Substitutions in a minibinder against a Bacteroidota amino-acid acetyltransferase

The surface covered by this 72-residue minibinder, on an amino-acid acetyltransferase from Bacteroidota, comprised a glycine-rich loop leading into a helix, a neighbouring hydrophobic patch, and flanking loops bearing aromatic side chains. The binder's second helix supplied much of the interface, with its first and third helices also in contact. All structures and binding outcomes were computed, and none was measured.

Target sequence, possibly a single domain of the enzyme: MIRKYSQKDKLEVIKLLQQNTLDYFDPAEESDLENYLEKEVEDYFVYEENEKIIGAGGINYFAQDRIARISWDLIAPEAQGMGIGKKLTHFRFSHLNNNPNVELIVVRTTQLVYGFYEKMGFNLIKVEKDFWAKGFDLYLMQMKNRIDAK

Starting binder sequence: MTERDRELAAEQLEIMRRLGALGVRDAMGQYRATMMFILNDDDDSDAERERLMEELVELARDNLEDAEEANQ

The predicted pose of the binder on its target:
């Protein structure tokens, strides 16, 4: 079940980032997520199953440009076969379809993940090599917000 | 998840551990997030998922080789 995030969920969401591979842990990424959840979160949602959070994802708004950005998707490694990424993305589309102030939905992703978003209806508009890190290109993607889904 | 997927995921995690030990951390979030997306995309065939995991592991191998050369 997808529901709104609340501050009571913060530690469990941080645990999604901190999986069982902690020895490659990047403290800067954890600090960025903590800062996001404390100071930058706007609309954030969690996928809960059996009272456990196994996915999360949000939306940030750039009202001057009438843009909403899909933000901070987290998926538990044990969630394979559950379609959590797709469900969180469609849930956020439904949420945005009720917001007439949003014209465009954007996502920033990579050459390895863009196929997921393309299947969701996003179109590639920009590629920038090694943008995120060595070997990880920016794939900037967008789609029109549809106020009433047809 | 295929046995090949498990082998690739285990190798990916080991490479990430080695990069972290060398202080190379700038791509860790991308490796982690990418692996989670690839392994959890139900609409992909086993072959496509394995191909994407192979590409991810190859990126990590290349980064590790570069990091080890810089340490020489």

The first mutant, Arg32Asn, replaced a helix 2 arginine that lay against target Tyr24. It was predicted to be tolerated, without benefit, and the starting sequence remained the working design. Asn32 hydrogen-bonded to target Asn20 and touched target Leu22, perhaps offsetting the lost contact.

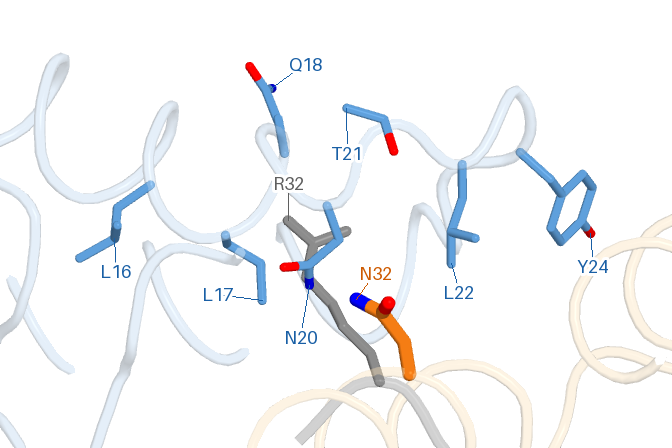
Arg32Asn near target Asn20, Leu22 and Tyr24, with the old side chain gray, the new one orange and target residues blue. Dashes in these pictures mark polar contacts in a single prediction; only those that persist from model to model count as bonds in the text.

Asn40Asp altered the end of helix 2, where asparagine hydrogen-bonded to the backbone of target Gln80. This mutant was a better predicted binder and became the working design. Asp40 contacted target Ile75 and hydrogen-bonded to the backbone of target Gly83, Ile84 and Gly85. Backbone amides exposed at the start of a helix suit a negative charge, which probably explained the gain.

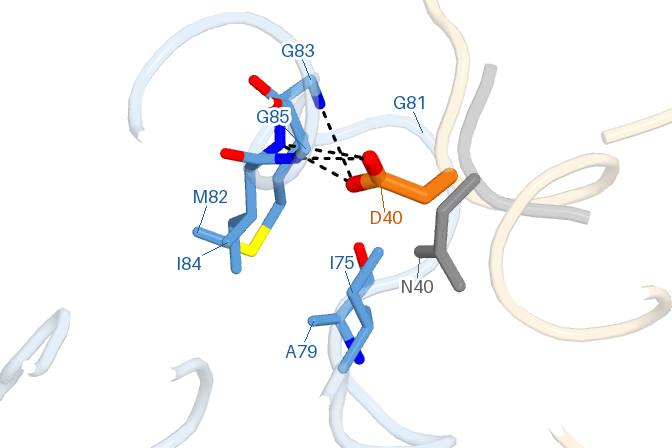
Asn40Asp with target Ile75 and Gly81 through Gly85.

Thr34Trp replaced a helix 2 threonine resting on target Leu112. The result was a large predicted loss. Trp34 met target Val113 instead, and binder Glu55 also left target Leu112, suggesting that the indole was too bulky for this site.

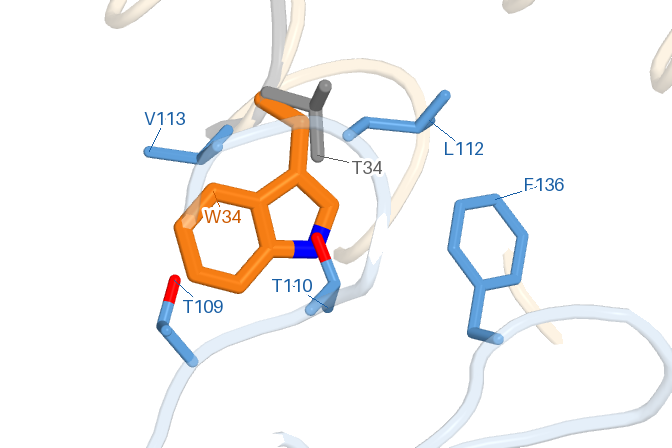
Thr34Trp among target Thr110, Leu112, Val113 and Phe136.

Gly20Ala/Leu39Met changed a helix 1 glycine that grazed target Tyr24 and a helix 2 leucine that touched target Gln80 and shared a backbone hydrogen bond with target Gly81. The pair was predicted to be very damaging. Ala20 settled against the tyrosine, but Met39 made no stable target contact. Either crowding at the former glycine or release of the target loop could have been responsible.

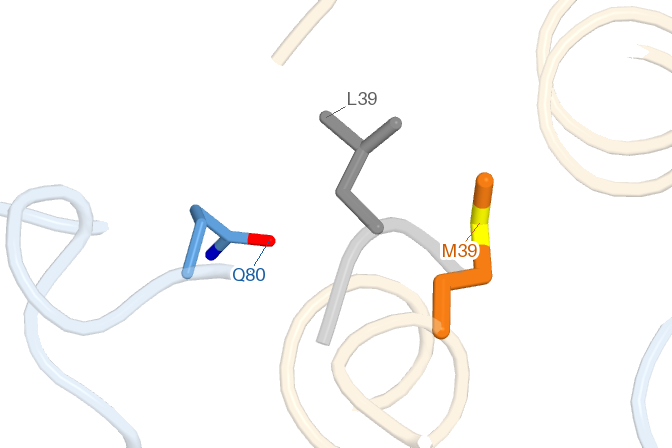
Leu39Met beside target Gln80.

Phe37Leu/Asp43Gly removed a helix 2 ring contacting target Asp73, Ile75, Val113 and Phe116, along with a loop carboxylate paired with target Lys86. Predicted binding was essentially unchanged, and neither substitution was kept. Gly43 lost the salt bridge, while Leu37 lay against target Val113, Phe116 and Tyr117, so an aliphatic side chain apparently could also cover this patch.

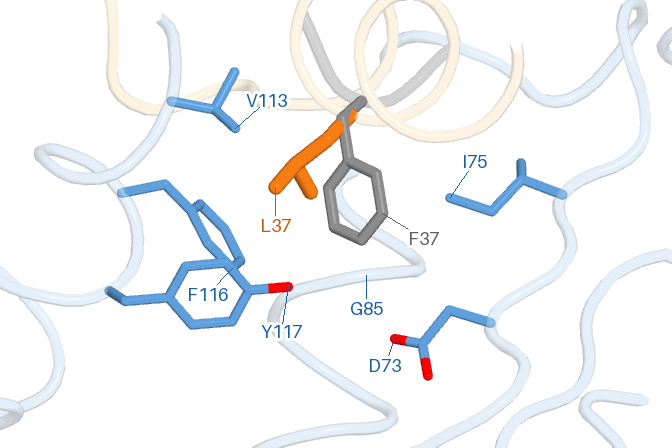
Phe37Leu with target Ile75, Val113, Phe116 and Tyr117.

Met28Tyr/Leu59Asn altered a helix 2 contact with target Tyr24 and a helix 3 contact with target Gly135 and Phe136. It was a poorer predicted binder. Tyr28 spread across target Tyr24, Phe25 and Asp26, and Asn59 hydrogen-bonded to the backbone of target Gly135. Losing a hydrophobic side chain beside target Phe136 may have outweighed these additions, although the substitutions were not separated.

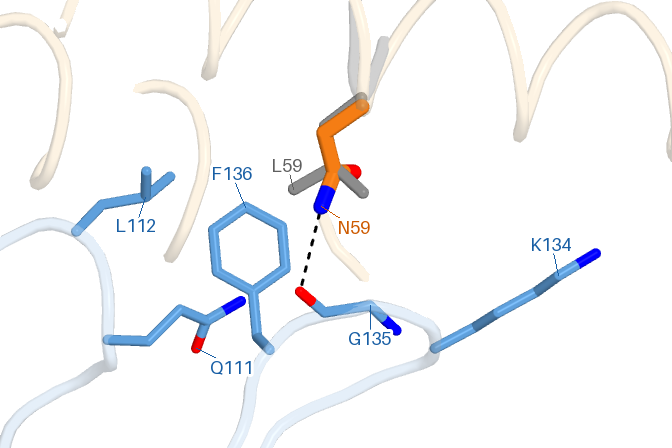
Leu59Asn near target Leu112, Gly135 and Phe136.

Tyr31Phe removed the hydroxyl from a helix 2 ring lying against target Phe136. It gave a predicted gain and joined Asn40Asp in the working design. Phe31 kept the same partner, while binder Gln30 and Arg32 reached target Thr110 and Glu29, respectively. A less polar ring may have been easier to bury here.

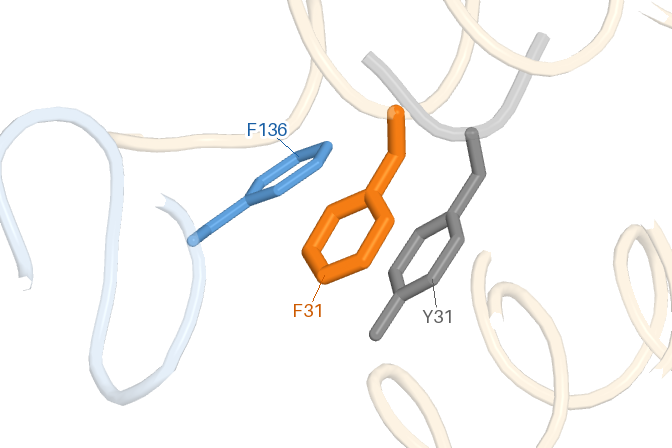
Tyr31Phe beside target Phe136.

Thr34Ser took a methyl group from the threonine, which now touched target Leu112, Val113 and Phe136. A large predicted loss followed. Ser34 lost all three contacts and only brushed target Asp73. Together with the tryptophan result, this suggested a closely fitted site for a small, branched side chain.

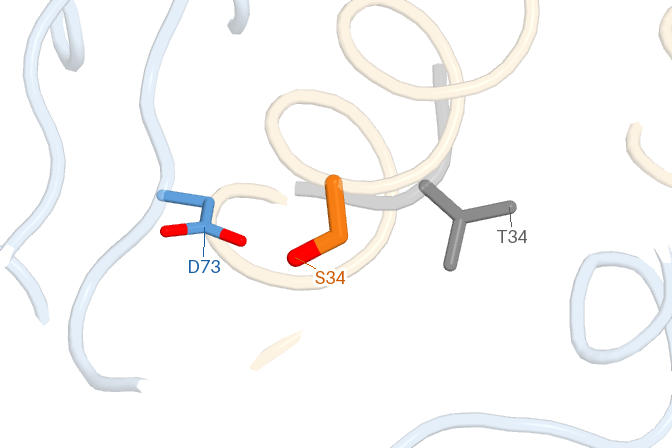
Thr34Ser near target Asp73, with the old binder superimposed on the new pose.

Arg32Gly deleted a side chain that by now contacted target Leu17 and Asn20 and formed a salt bridge with target Glu29. The substitution was predicted to be neutral and was not retained. Gly32 scarcely reached target Asn20, but binder Arg25 gained contacts with target Tyr24 and Phe25. The salt bridge therefore seemed dispensable.

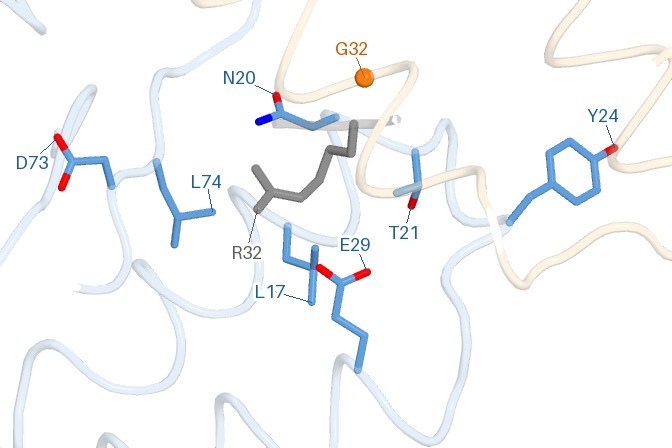
Arg32Gly with target Leu17, Asn20 and Glu29.

Arg32Glu reversed the charge paired with target Glu29. This mutant was a much poorer predicted binder. Glu32 touched target Asn20 and hydrogen-bonded to target Tyr24. Since glycine was tolerated, placing an acid near target Glu29 and Asp73 was a likelier cause than losing the arginine.

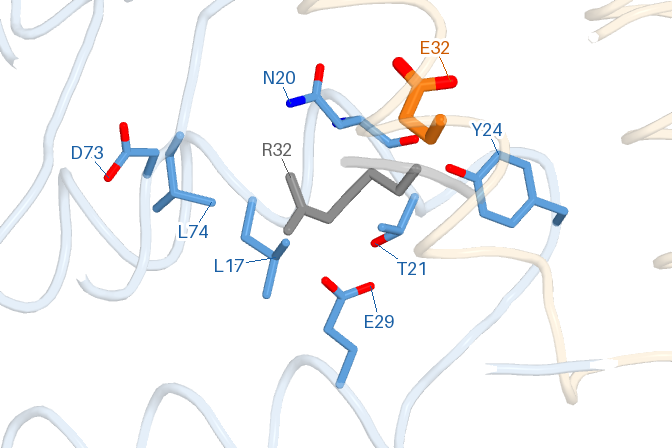
Arg32Glu among target Asn20, Tyr24, Glu29 and Asp73.

Arg32Pro/Leu59Tyr replaced the same salt-bridging arginine and the leucine lying on target Gly135 and Phe136. The predicted loss was large, and the binder could not be placed reliably. Proline may have disrupted helix 2, but a contribution from the larger residue in helix 3 could not be excluded.

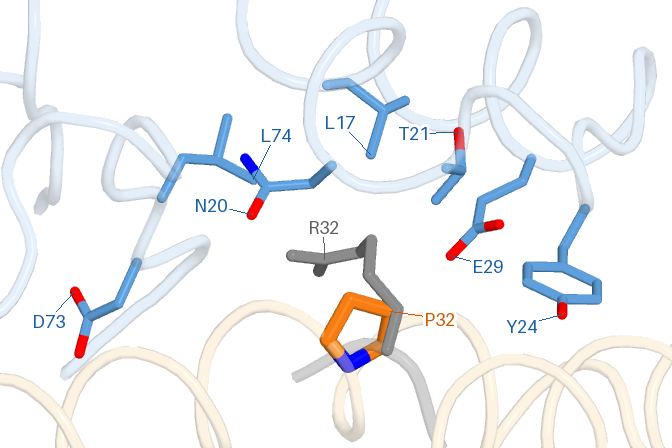
Arg32Pro with target Leu17, Asn20 and Glu29.

Gln30Ala shortened a helix 2 residue touching target Thr110, Trp132 and Phe136. It was predicted to be tolerated, leaving the working design as it was. Ala30 still met both aromatic rings, and binder Thr34 gained a hydrogen bond to target Thr110, so the glutamine amide appeared unnecessary.

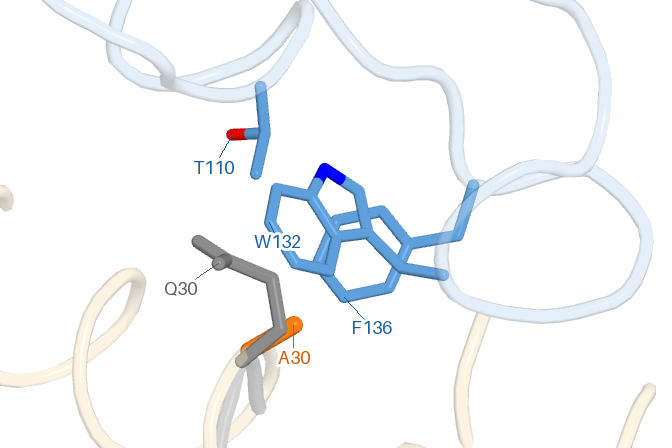
Gln30Ala beside target Thr110, Trp132 and Phe136.

Arg32Gln put a neutral amide in place of the arginine contacting target Leu17, Asn20 and Glu29. It was predicted to be severely damaging, and no dependable binding geometry emerged. The contacts did not explain this, given that glycine and, earlier, asparagine were tolerated. Charge alone evidently could not account for this position.

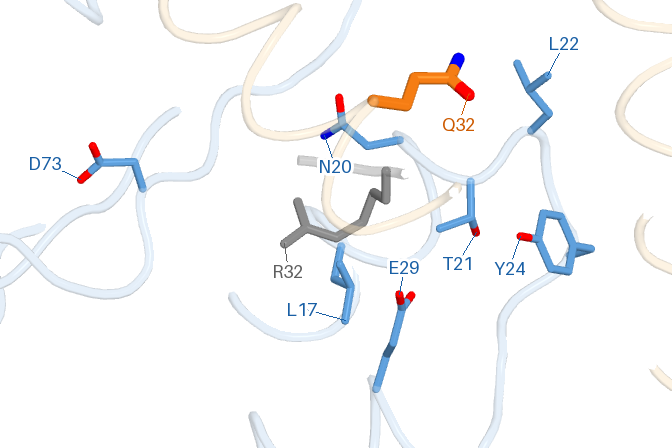
Arg32Gln with target Leu17, Asn20, Tyr24 and Glu29.

Met36Trp enlarged a helix 2 residue lying along target Asp73, Leu74 and Ile75. The mutant was a far poorer predicted binder, with an uncertain placement on the target. A rigid indole probably could not fit where the flexible methionine had.

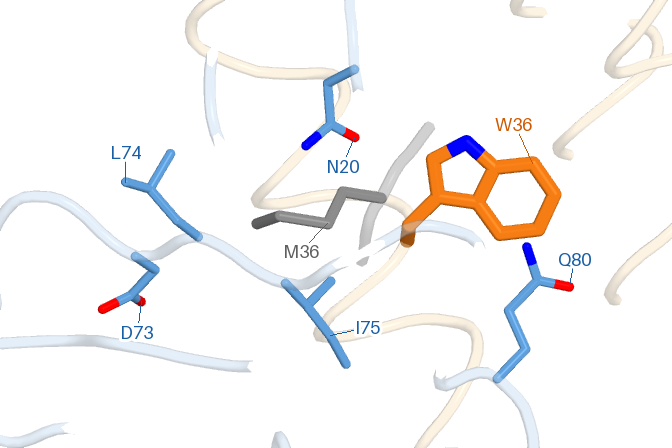
Met36Trp near target Asp73, Leu74 and Ile75.

Ile38Leu moved the branch point of a helix 2 side chain that made only marginal contact with target Leu112. It produced a large predicted loss. Leu38 engaged target Val113, Phe116 and Tyr117, but the binder shifted, separating its Met28 from target Tyr24 and its Gln30 from target Thr110. The new packing may have come at the expense of the overall fit.

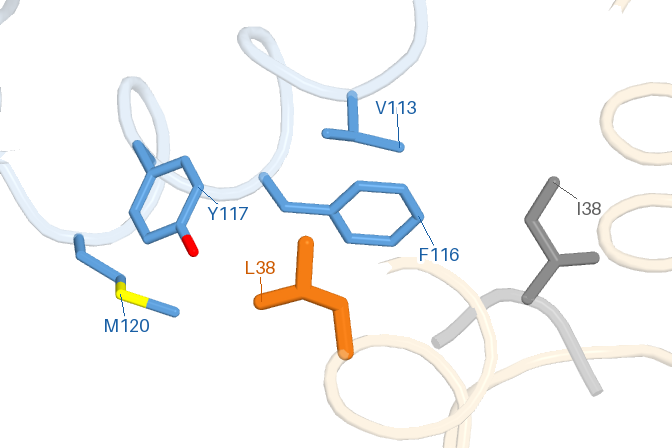
Ile38Leu with target Val113, Phe116 and Tyr117, the old binder being overlaid on the new pose.

Met16Glu introduced a charge where helix 1 rested on target Tyr24. It was predicted to be damaging. Glu16 hardly reached the ring, and binder Leu13 lost contact with it too, consistent with this tyrosine preferring nonpolar neighbours.

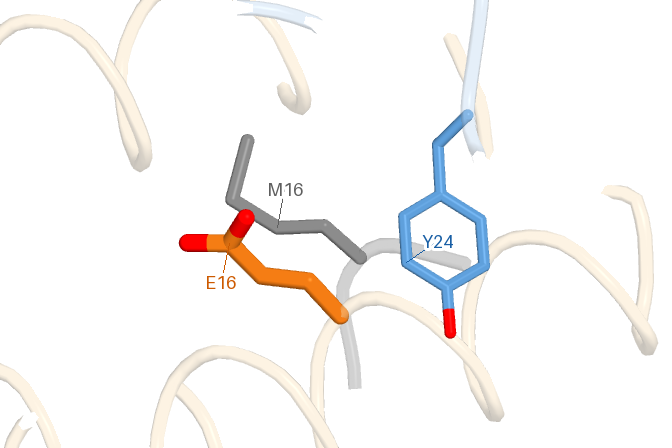
Met16Glu beside target Tyr24.

Met36Tyr placed a phenol at the position contacting target Asp73, Leu74 and Ile75. The predicted loss was large, and the complex could not be modelled with confidence. As with tryptophan, the site seemed too narrow for an aromatic ring.

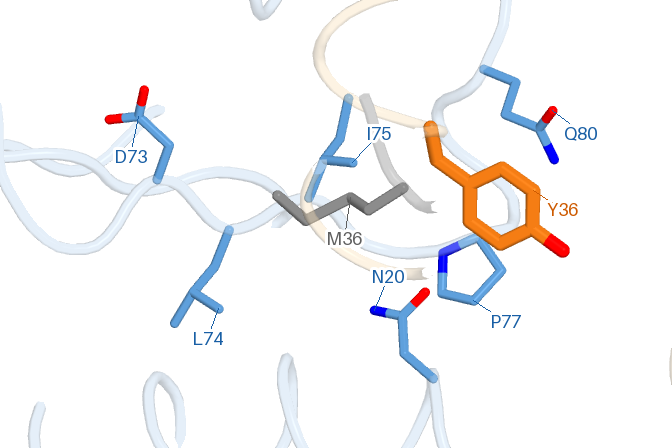
Met36Tyr near target Asp73, Leu74, Ile75 and Pro77.

Leu39Tyr replaced the leucine adjoining target Gln80 and Gly81. It yielded a much poorer predicted binder. Tyr39 preserved both the side-chain contact and the backbone hydrogen bond, so local interactions offered no explanation. Farther away, binder Leu13, Arg17 and Arg32 lost contact with target Tyr24, Asp23 and Leu17, respectively.

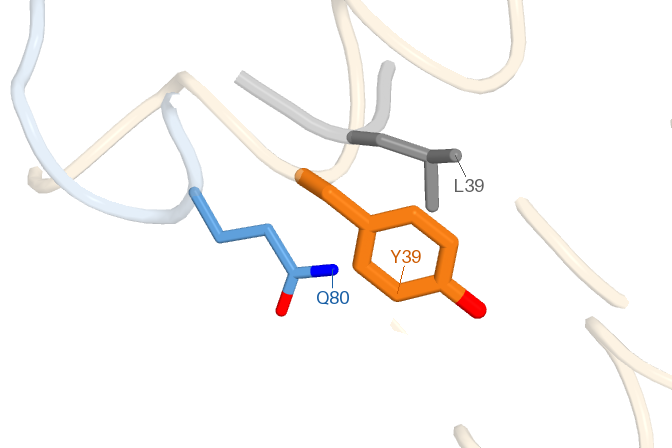
Leu39Tyr beside target Gln80.

Asp44Leu/Leu59Ile changed a loop aspartate salt-bridged to target Lys119 and the helix 3 leucine against target Gly135 and Phe136. The combination was predicted to be advantageous and entered the working design. Leu44 only skimmed the lysine, Ile59 retained both partners, and binder Leu56 and Asp40 gained contacts with target Phe136 and Gln80, respectively. Helix 3 may have seated more closely, although neither substitution could be credited alone.

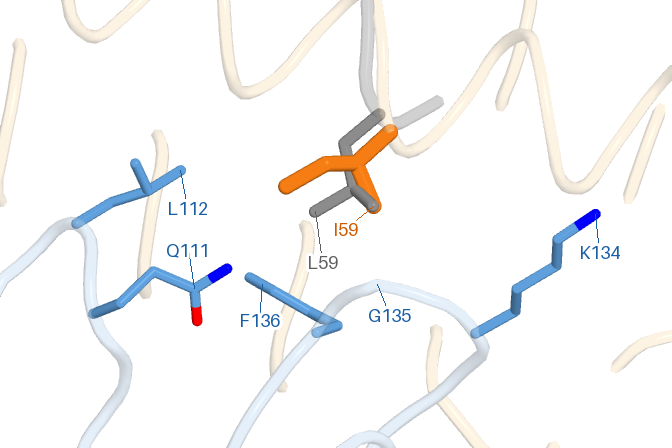
Leu59Ile with target Leu112, Gly135 and Phe136.

The best design overall carried Tyr31Phe/Asn40Asp/Asp44Leu/Leu59Ile. It was a far better predicted binder than the starting design, and its interface was modelled with confidence.

Final binder sequence: MTERDRELAAEQLEIMRRLGALGVRDAMGQFRATMMFILDDDDLSDAERERLMEELVEIARDNLEDAEEANQ

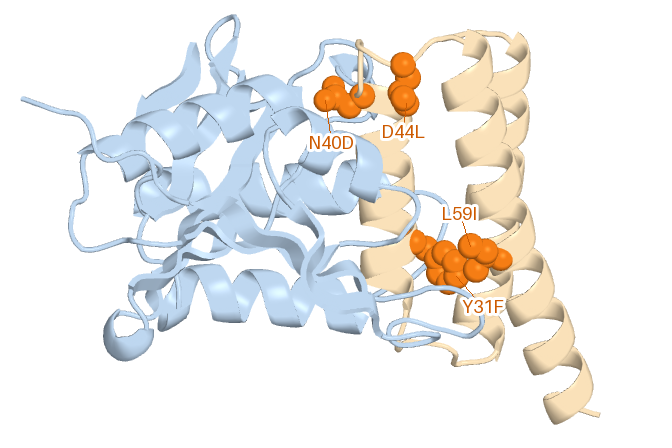
The final complex, with the target pale blue, the binder pale orange and side chains differing from the start shown as orange spheres.

Taken together, the predictions favored an interface carried by binder helix 2. They preferred aspartate at position 40, facing the backbone of target Gly81 through Gly85, and phenylalanine at 31, against target Phe136. Shape appeared critical at binder Thr34, Met36, Ile38 and Leu39, where every mutant, even a conservative one, brought a large predicted loss. Nonpolar side chains also seemed suited to binder position 16 beside target Tyr24, position 37 on the patch around target Phe116, and position 59 beside target Phe136, although the latter two were varied only in pairs.

Binder Gln30 and the salt bridges made by binder positions 32, 43 and 44 appeared replaceable. The predictions argued against aromatic residues at binder positions 34, 36 and 39, serine at 34, leucine at 38, glutamate at 16, and glutamate, glutamine or probably proline at 32.